Mutating a minibinder against a YgjP-like metallopeptidase domain

The target, a bacterial YgjP-like metallopeptidase domain-containing protein: MRTRKPPPRFVIRVRQKRRSALVGTHAAYKKHKETARELVHRKLTEHNAHYALAFGKVAIRNQRTRWGSCSKKGNLNFHYRIALLPEHLADYVIVHELCHLAEFNHSKKFWSLVAQTIPDHRARRKVLKGYTTRKT

The starting binder, 68 residues long: QLEDMSPEERFQEALKGMSPEERRRAIAARAYYYFLMGEEPPPLTEEEEEVYNEMDENPDYPYDYRNQ

Backbone model:
Amino acid sequence: MRTRKPPPRFVIRVRQKRRSALVGTHAAYKKHKETARELVHRKLTEHNAHYALAFGKVAIRNQRTRWGSCSKKGNLNFHYRIALLPEHLADYVIVHELCHLAEFNHSKKFWSLVAQTIPDHRARRKVLKGYTTRKT
Amino acid sequence: QLEDMSPEERFQEALKGMSPEERRRAIAARAYYYFLMGEEPPPLTEEEEEVYNEMDENPDYPYDYRNQ
């Protein structure tokens, strides 16, 4: 009853302590999906007046690890919780994905493009990180 | 130029030497890295999108698992 080998589980505990705040129920996703779709299309139209970039399909998802993403084919995905964010954070997410239609990595050129409409993007990203992880 | 690859370019180069299983795990680990950094990912290839979609459907999706 005395000897115990140390378990190699510290990596698993660290990952569990950094739970995604993006995990929602299917019911919450269904409840907010159409509001999020309307917000995303409105904000895409507003911001794309500046950028004039072509994009493909836009989808509202219940994704675990990101607020948004862009495919190399130009399709855009957004988490339904974007409709629950403060507006200026939603703007940052949308502009980030929109700018990936022109710049395919996180280069200085990419961030210069984002900064054309959101010069405080670093501050917004820092605040958004607080909405991405939490214990509850 | 080969030694001046961006982290993104180094990741894509590293994937070329991996088995399909290793590629999926590496992609998932990178997805988790962006999640921890609070940054949205760069544009995704079709293969990368498939892994992200699988992660969305499976909260226990294996990433950074080493069997060697």

The site on the target mixes basic residues (Arg61, Arg64, Arg66, Lys72, Arg125) with ring-bearing ones (Trp67, His96, His100, Phe104, His106). The binder meets it with its second and third helices and the loop between them. Nothing here is measured in a laboratory: the structures and the effects of mutations are all computed predictions.

Each round mutates the incumbent, the best binder so far, and is judged against it.

1. Q: Binder Met37 in helix 2 grazes target Lys129, and binder Glu46 in helix 3 grazes target Lys73. Is p.Met37Ala/p.Glu46Asp predicted to be the better binder? A: No, it is predicted to be worse, and the starting design stays. The variant cannot be placed reliably on the target. Such faint contacts do not explain the loss, and neither mutation can be singled out.

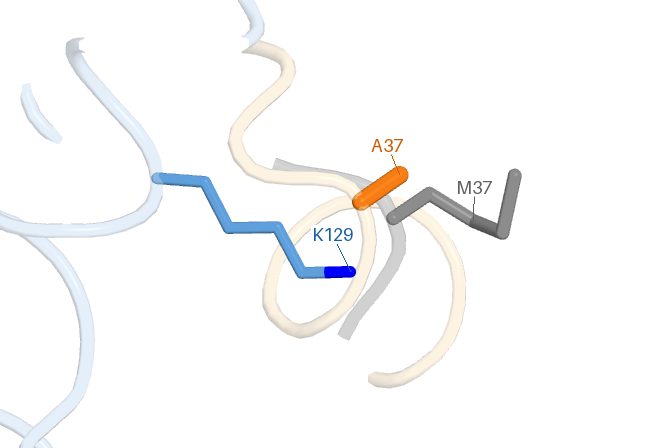
Binder p.Met37Ala beside target Lys129, with the old side chain gray, the new one orange and the target's residues blue. Only one of the repeated predictions is pictured each time, with dashes for its possible hydrogen bonds; the description keeps to bonds found in a majority of the models.

2. Q: Binder Tyr32 in helix 2 brushes target Arg15 and Arg18, while binder Glu49 in helix 3 brushes target Ser71 and Asn77. If p.Tyr32His/p.Glu49Gln were made, would binding suffer? A: Yes, predicted binding would suffer badly. No dependable complex emerges. The smaller ring, the lost charge or both could be responsible.

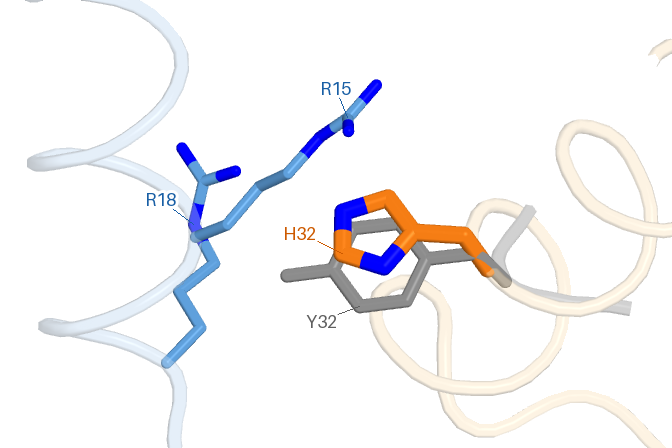
Binder p.Tyr32His, laid onto the incumbent's pose, with target Arg15 and Arg18.

3. Q: Binder Tyr52 in helix 3 rests against target Arg66. Does p.Tyr52Asn hurt binding? A: Yes, it hurts predicted binding greatly, leaving the binder's position uncertain. An aromatic ring offers arginine a broad face to lie on, which the small amide of asparagine probably cannot replace.

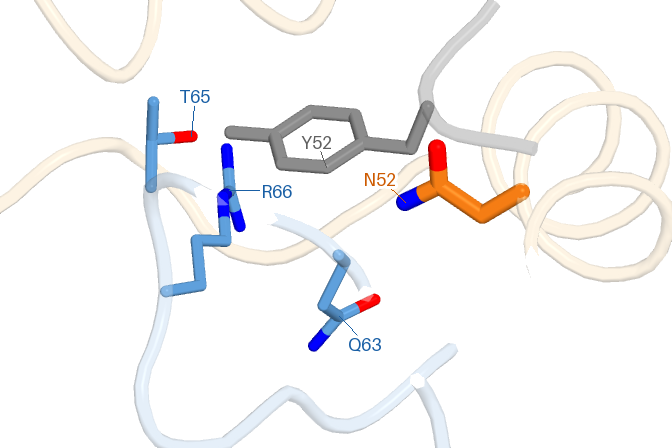
Binder p.Tyr52Asn with target Gln63, Thr65 and Arg66.

4. Q: Binder Pro42 in the loop lies against target His106. Does p.Pro42Gly do anything to binding at all? A: Yes, it is predicted to weaken it. The new contacts cannot be read with confidence. Glycine removes the ring and frees the backbone, so the loop may lose both a contact and some rigidity.

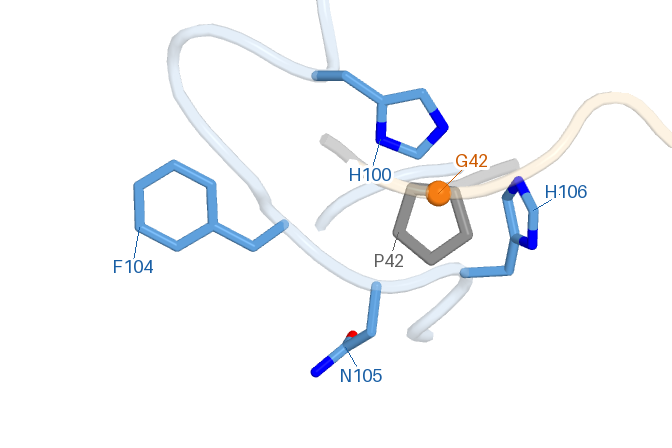
Binder p.Pro42Gly with target His100, Phe104, Asn105 and His106.

5. Q: Binder Gly38 in the loop just reaches target Arg125 and Lys129. Is p.Gly38Arg predicted to bind more strongly? A: No, it is predicted to bind far more weakly, with no settled placement. A positive side chain near two basic target residues may be repelled, and the loop may also need a backbone shape that glycine adopts easily.

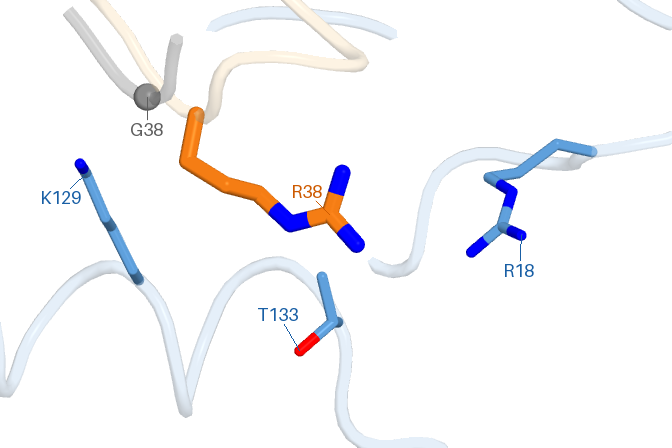
Binder p.Gly38Arg with target Arg18, Lys129 and Thr133.

6. Q: Binder Asp56 in helix 3 touches target Gln63, hydrogen-bonds to the backbone of target Arg64 and forms a salt bridge with target Arg66. What is the verdict on p.Asp56Tyr: tighter, looser or the same? A: Much looser, as computed. The bound arrangement is unclear, but tyrosine cannot form the salt bridge, a likely part of the cost.

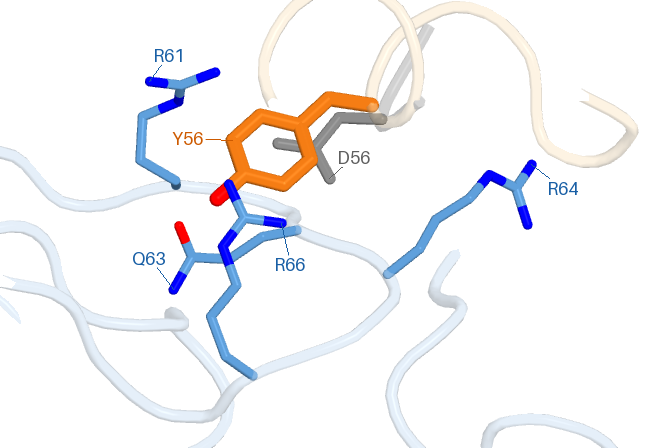
Binder p.Asp56Tyr, laid onto the incumbent's pose, with target Arg61, Gln63, Arg64 and Arg66.

7. Q: Binder Glu39 in the loop forms a salt bridge with target Arg125, hydrogen-bonds to target His106 and leans on target Trp111. Binder Pro59, in the loop after helix 3, skims target Arg64. Is p.Glu39Pro/p.Pro59Asn predicted to be the better binder? A: No, it is predicted to be far worse and yields no trustworthy complex. Losing the salt bridge is a plausible cause, though adding one proline and removing another could also disturb the backbone.

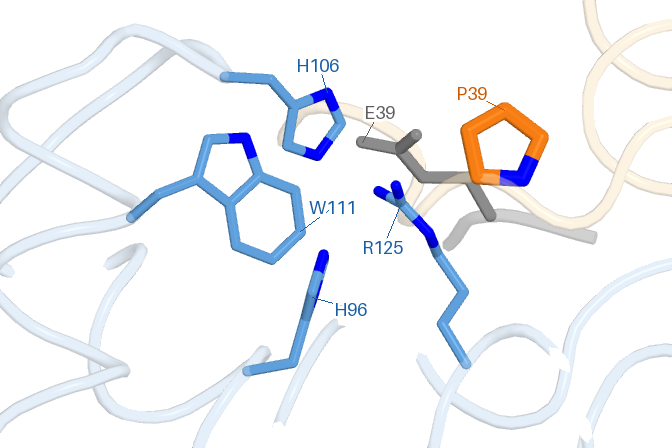
Binder p.Glu39Pro, laid onto the incumbent's pose, with target His96, His106, Trp111 and Arg125.

8. Q: Binder Glu39 engages target His106, Trp111 and Arg125, and binder Asn53 in helix 3 hydrogen-bonds to target Arg61. If p.Glu39Asn/p.Asn53Tyr were made, would binding suffer? A: Yes, it is expected to suffer. Where the variant sits is uncertain. Each mutation alters a polar partner of a target arginine, so either might account for the decline.

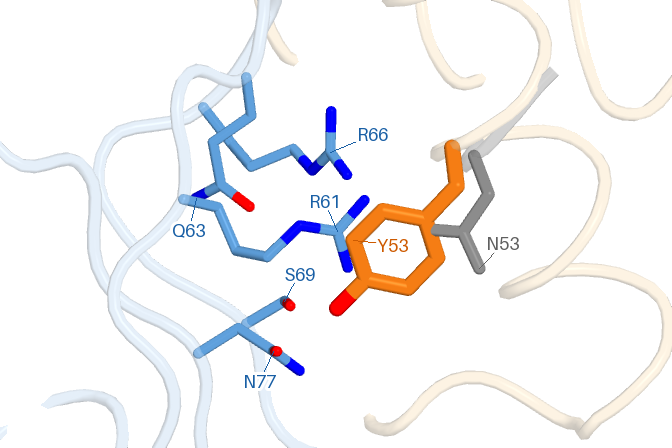
Binder p.Asn53Tyr, laid onto the incumbent's pose, with target Arg61, Gln63, Arg66, Ser69 and Asn77.

9. Q: Binder Glu49 in helix 3 makes only glancing contact with target Ser71 and Asn77. Does p.Glu49Thr hurt binding? A: Yes, modelled binding falls steeply, and no clear placement remains. The contacts do not explain this. Threonine suits helices poorly, and the lost negative charge, shared with round 2, may matter against so basic a target.

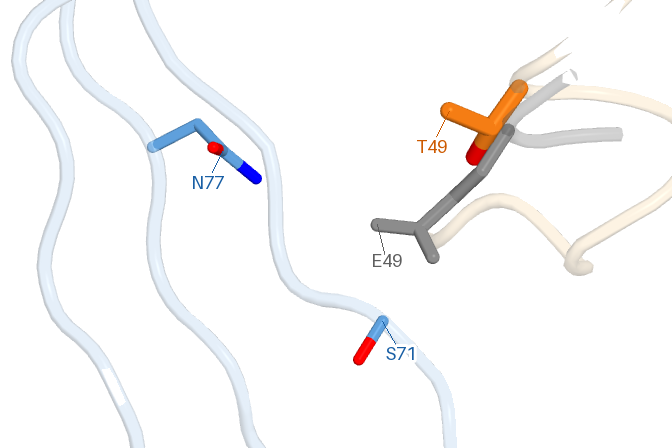
Binder p.Glu49Thr with target Ser71 and Asn77.

10. Q: Binder Leu36 in helix 2 sits against target Arg18, and its backbone hydrogen-bonds to target Lys129. Does p.Leu36Trp do anything to binding at all? A: Yes, it sharply weakens predicted binding. The indole may be too bulky for this spot, although there is no reliable structure to confirm it.

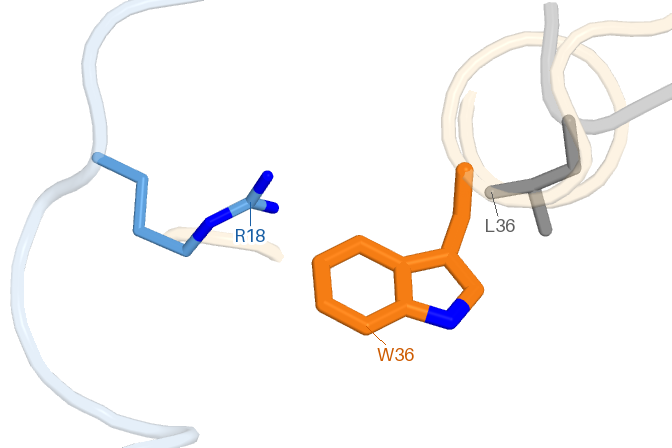
Binder p.Leu36Trp with target Arg18.

11. Q: Binder Pro41 in the loop presses on target Arg66. Is p.Pro41Ala predicted to bind more strongly? A: No, it is predicted to bind much more weakly, and its contacts are unresolved. Proline restricts the backbone, so it may hold this loop in a binding shape that alanine lets slip.

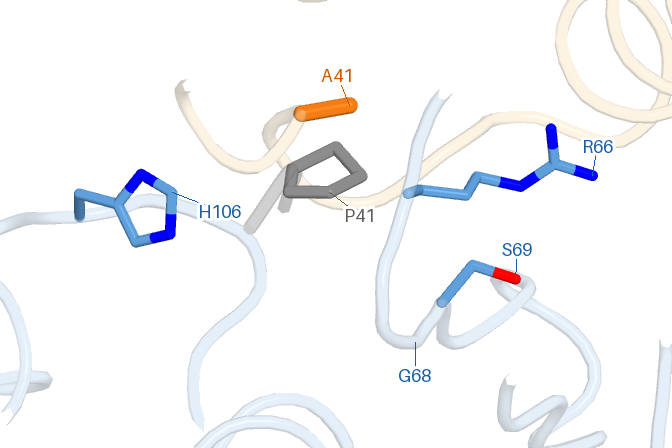
Binder p.Pro41Ala with target Arg66, Gly68, Ser69 and His106.

12. Q: Binder Asp56 in helix 3 meets target Gln63 and Arg64 and pairs its charge with target Arg66. Is binding with p.Asp56Thr tighter, looser or the same? A: Far looser in the prediction, without a convincing bound position. Small threonine and large tyrosine both fare badly, which points to the missing carboxylate more than to size.

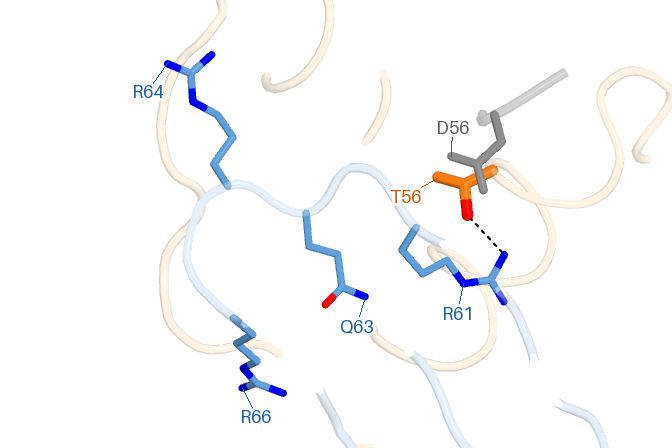
Binder p.Asp56Thr with target Arg61, Gln63, Arg64 and Arg66.

13. Q: Binder Tyr52 in helix 3 contacts target Arg66. Is p.Tyr52Arg predicted to be the better binder? A: No, it is predicted to be much worse and cannot be positioned securely. As with asparagine, losing the ring is the likely problem, perhaps compounded here by repulsion between arginines.

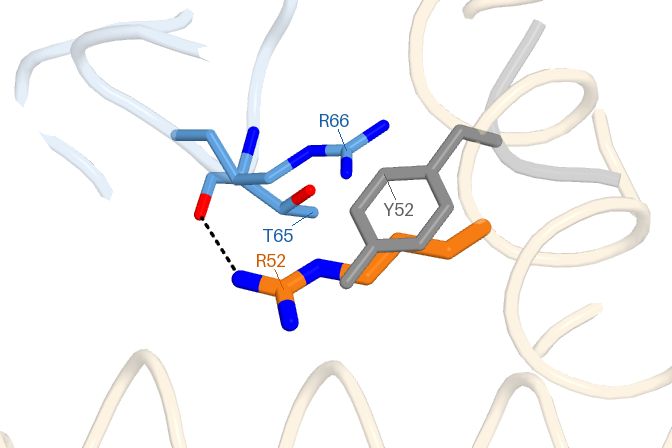
Binder p.Tyr52Arg with target Thr65 and Arg66.

14. Q: Binder Phe35 in helix 2 nestles among target Ser20, Thr65, Thr132 and Thr133. If p.Phe35Asp were made, would binding suffer? A: Yes, computed binding would suffer severely, and the starting design remains the incumbent. The complex is poorly defined. Aspartate offers little nonpolar surface and is costly to remove from water, so it probably suits this patch badly.

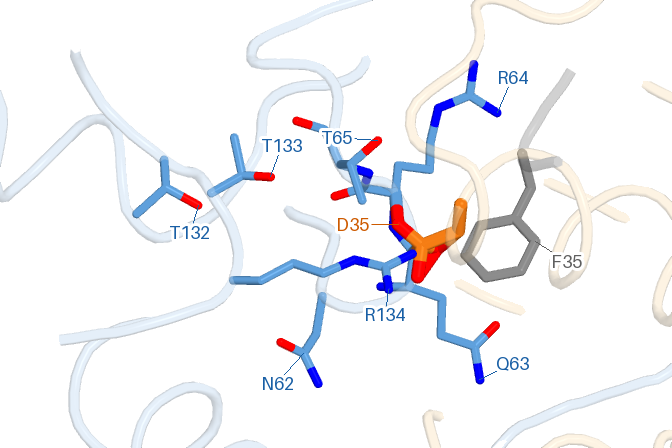
Binder p.Phe35Asp with target residues including Arg64, Thr65, Thr132 and Thr133.

15. Q: Binder Phe35 touches target Ser20, Thr65, Thr132 and Thr133. In the loop, binder Glu40 lies against target Arg66, Trp67 and His96, close to the like charge of target Glu97. It hydrogen-bonds to the backbone of target Trp67 and Gly68, and through its own backbone to target His106. Does p.Phe35Leu/p.Glu40Leu hurt binding? A: No, it helps predicted binding greatly, and this variant becomes the incumbent. Binder Leu35 keeps target Thr65 and Thr132, while binder Leu40 fits against target Trp67, Gly68, Val93 and His96. Binder Tyr32 gains contact with target Thr65. Binder Tyr34 loses its contact with target His106, and binder Leu36 and Glu39 lose their hydrogen bonds to target Lys129 and His106, respectively. Replacing an acid beside another acid with a nonpolar group plausibly outweighs the lost bonds, but the two mutations come together and neither can take the credit alone.

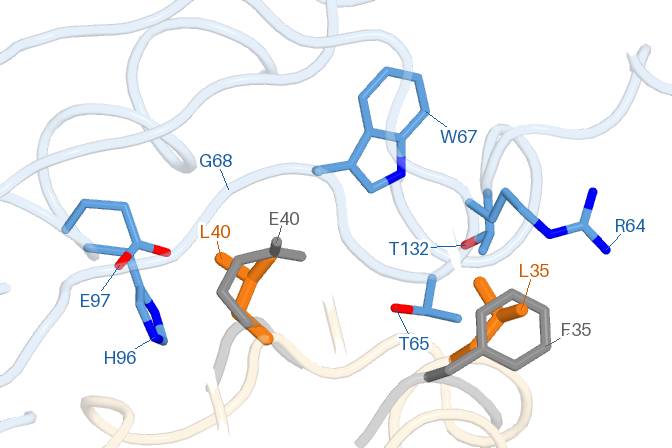
Binder p.Phe35Leu/p.Glu40Leu with target Arg64, Thr65, Trp67, Gly68, His96, Glu97 and Thr132.

16. Q: Binder Pro59, in the loop after helix 3, lightly touches target Arg64. Does p.Pro59Gln do anything to binding at all? A: Yes, it greatly weakens modelled binding and is not kept. The backbone of binder Gln59 hydrogen-bonds to target Arg64, but the binder shifts. Binder Met55 replaces binder Tyr32 against target Thr65, and binder Phe11 and Tyr33 both leave target Phe10. Proline may maintain an arrangement worth more than the new bond.

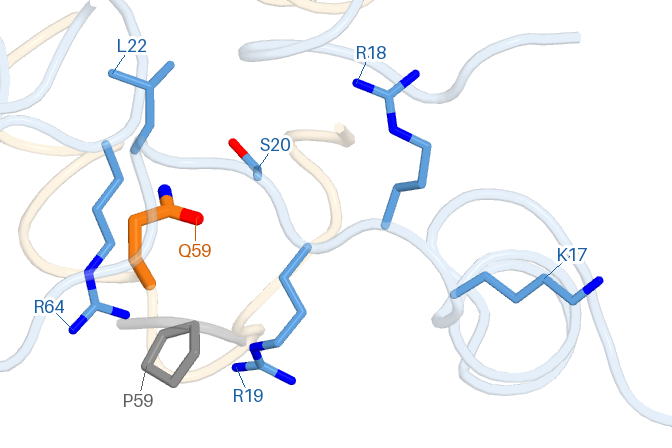
Binder p.Pro59Gln with target Lys17, Arg18, Arg19, Ser20, Leu22 and Arg64.

17. Q: Binder Pro41 in the loop rests on target Arg66, and binder Glu49 in helix 3 now lies against target Ser71. Is p.Pro41Thr/p.Glu49Thr predicted to bind more strongly? A: No, it is predicted to bind far more weakly, so the incumbent stands. Binder Thr41 makes a backbone hydrogen bond to target His100, while binder Thr49 finds no steady partner. Binder Leu40 trades target Gly68 for Tyr92, and target Thr65 meets binder Met55 and Asp56 instead of binder Tyr32. Binder Leu44 loses its backbone pairing with target Cys70, suggesting a less well seated loop. Each position also fares badly when mutated alone in the starting design, so both may contribute.

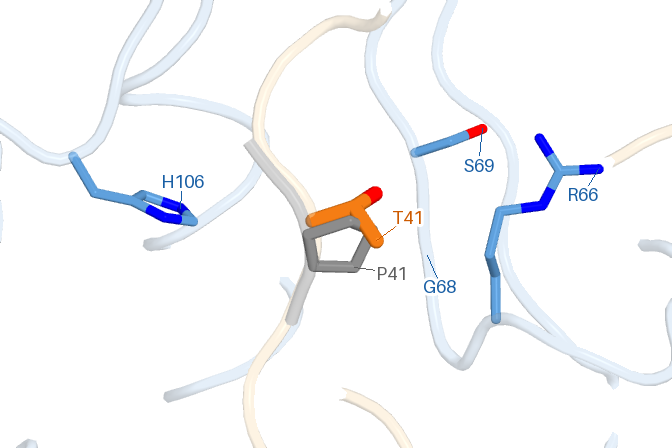
Binder p.Pro41Thr with target Arg66, Gly68, Ser69 and His106.

18. Q: Binder Leu40 in the loop sits among target Trp67, Gly68, Val93 and His96. What is the verdict on p.Leu40Met: tighter, looser or the same? A: Tighter, as predicted, and it becomes the incumbent. Binder Met40 keeps those neighbors, reaches target Tyr92 and makes a backbone hydrogen bond to target His106. Binder Glu39 settles against target His106 and Trp111, and binder Pro43 against target Lys72, although binder Asp56 loses a salt bridge with target Arg61. The longer, unbranched methionine probably fits the pocket in a way that lets the surrounding loop sit closer.

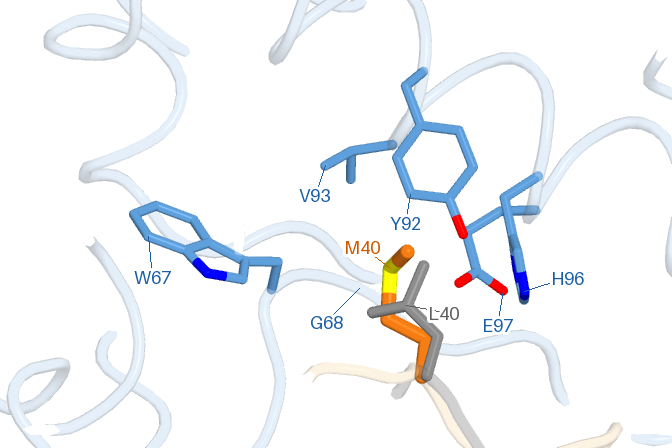
Binder p.Leu40Met with target Trp67, Gly68, Tyr92, Val93, His96 and Glu97.

The best design overall carries p.Phe35Leu/p.Glu40Met relative to the start. It is predicted to bind far better, with a confidently modelled interface. Its sequence is: QLEDMSPEERFQEALKGMSPEERRRAIAARAYYYLLMGEMPPPLTEEEEEVYNEMDENPDYPYDYRNQ

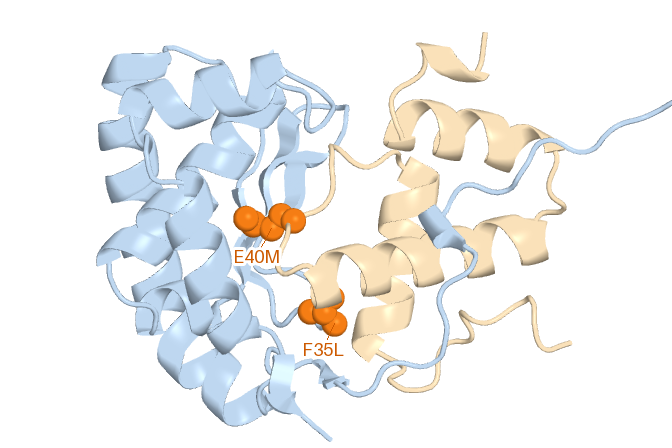
The whole final complex, with the target pale blue, the binder pale orange and the side chains changed by p.Phe35Leu/p.Glu40Met as orange spheres.

Against this target, the predictions favor a well-shaped binder loop with a nonpolar side chain at position 40, methionine over leucine, in the pocket lined by target Trp67, Gly68, Tyr92, Val93 and His96. Around it, they favor keeping binder Gly38, Pro41 and Pro42. Binder Pro43 against target Lys72, His100 and Phe104, and the backbone pairing of binder Leu44 with target Cys70 and Lys72, also carry the modelled interface, though neither position is tested.

On the helices, the predictions favor a nonpolar residue at binder position 35, facing target Thr65 and Thr132, and an aromatic ring at 52 with an acid at 56, both engaging target Arg66. Binder Glu39 and Asn53 supply polar partners for target Arg125 and Arg61, although the evidence for them comes only from paired mutations.

The predictions disfavor arginine at binder positions 38 and 52, aspartate at 35, tryptophan at 36, and removing the acid at 49 or 56 or the proline at 41, 42 or 59. Light contact does not make a position free to change: binder Gly38, Glu49 and Pro59 hardly meet the target at the start, yet replacing any of them carries a large predicted cost.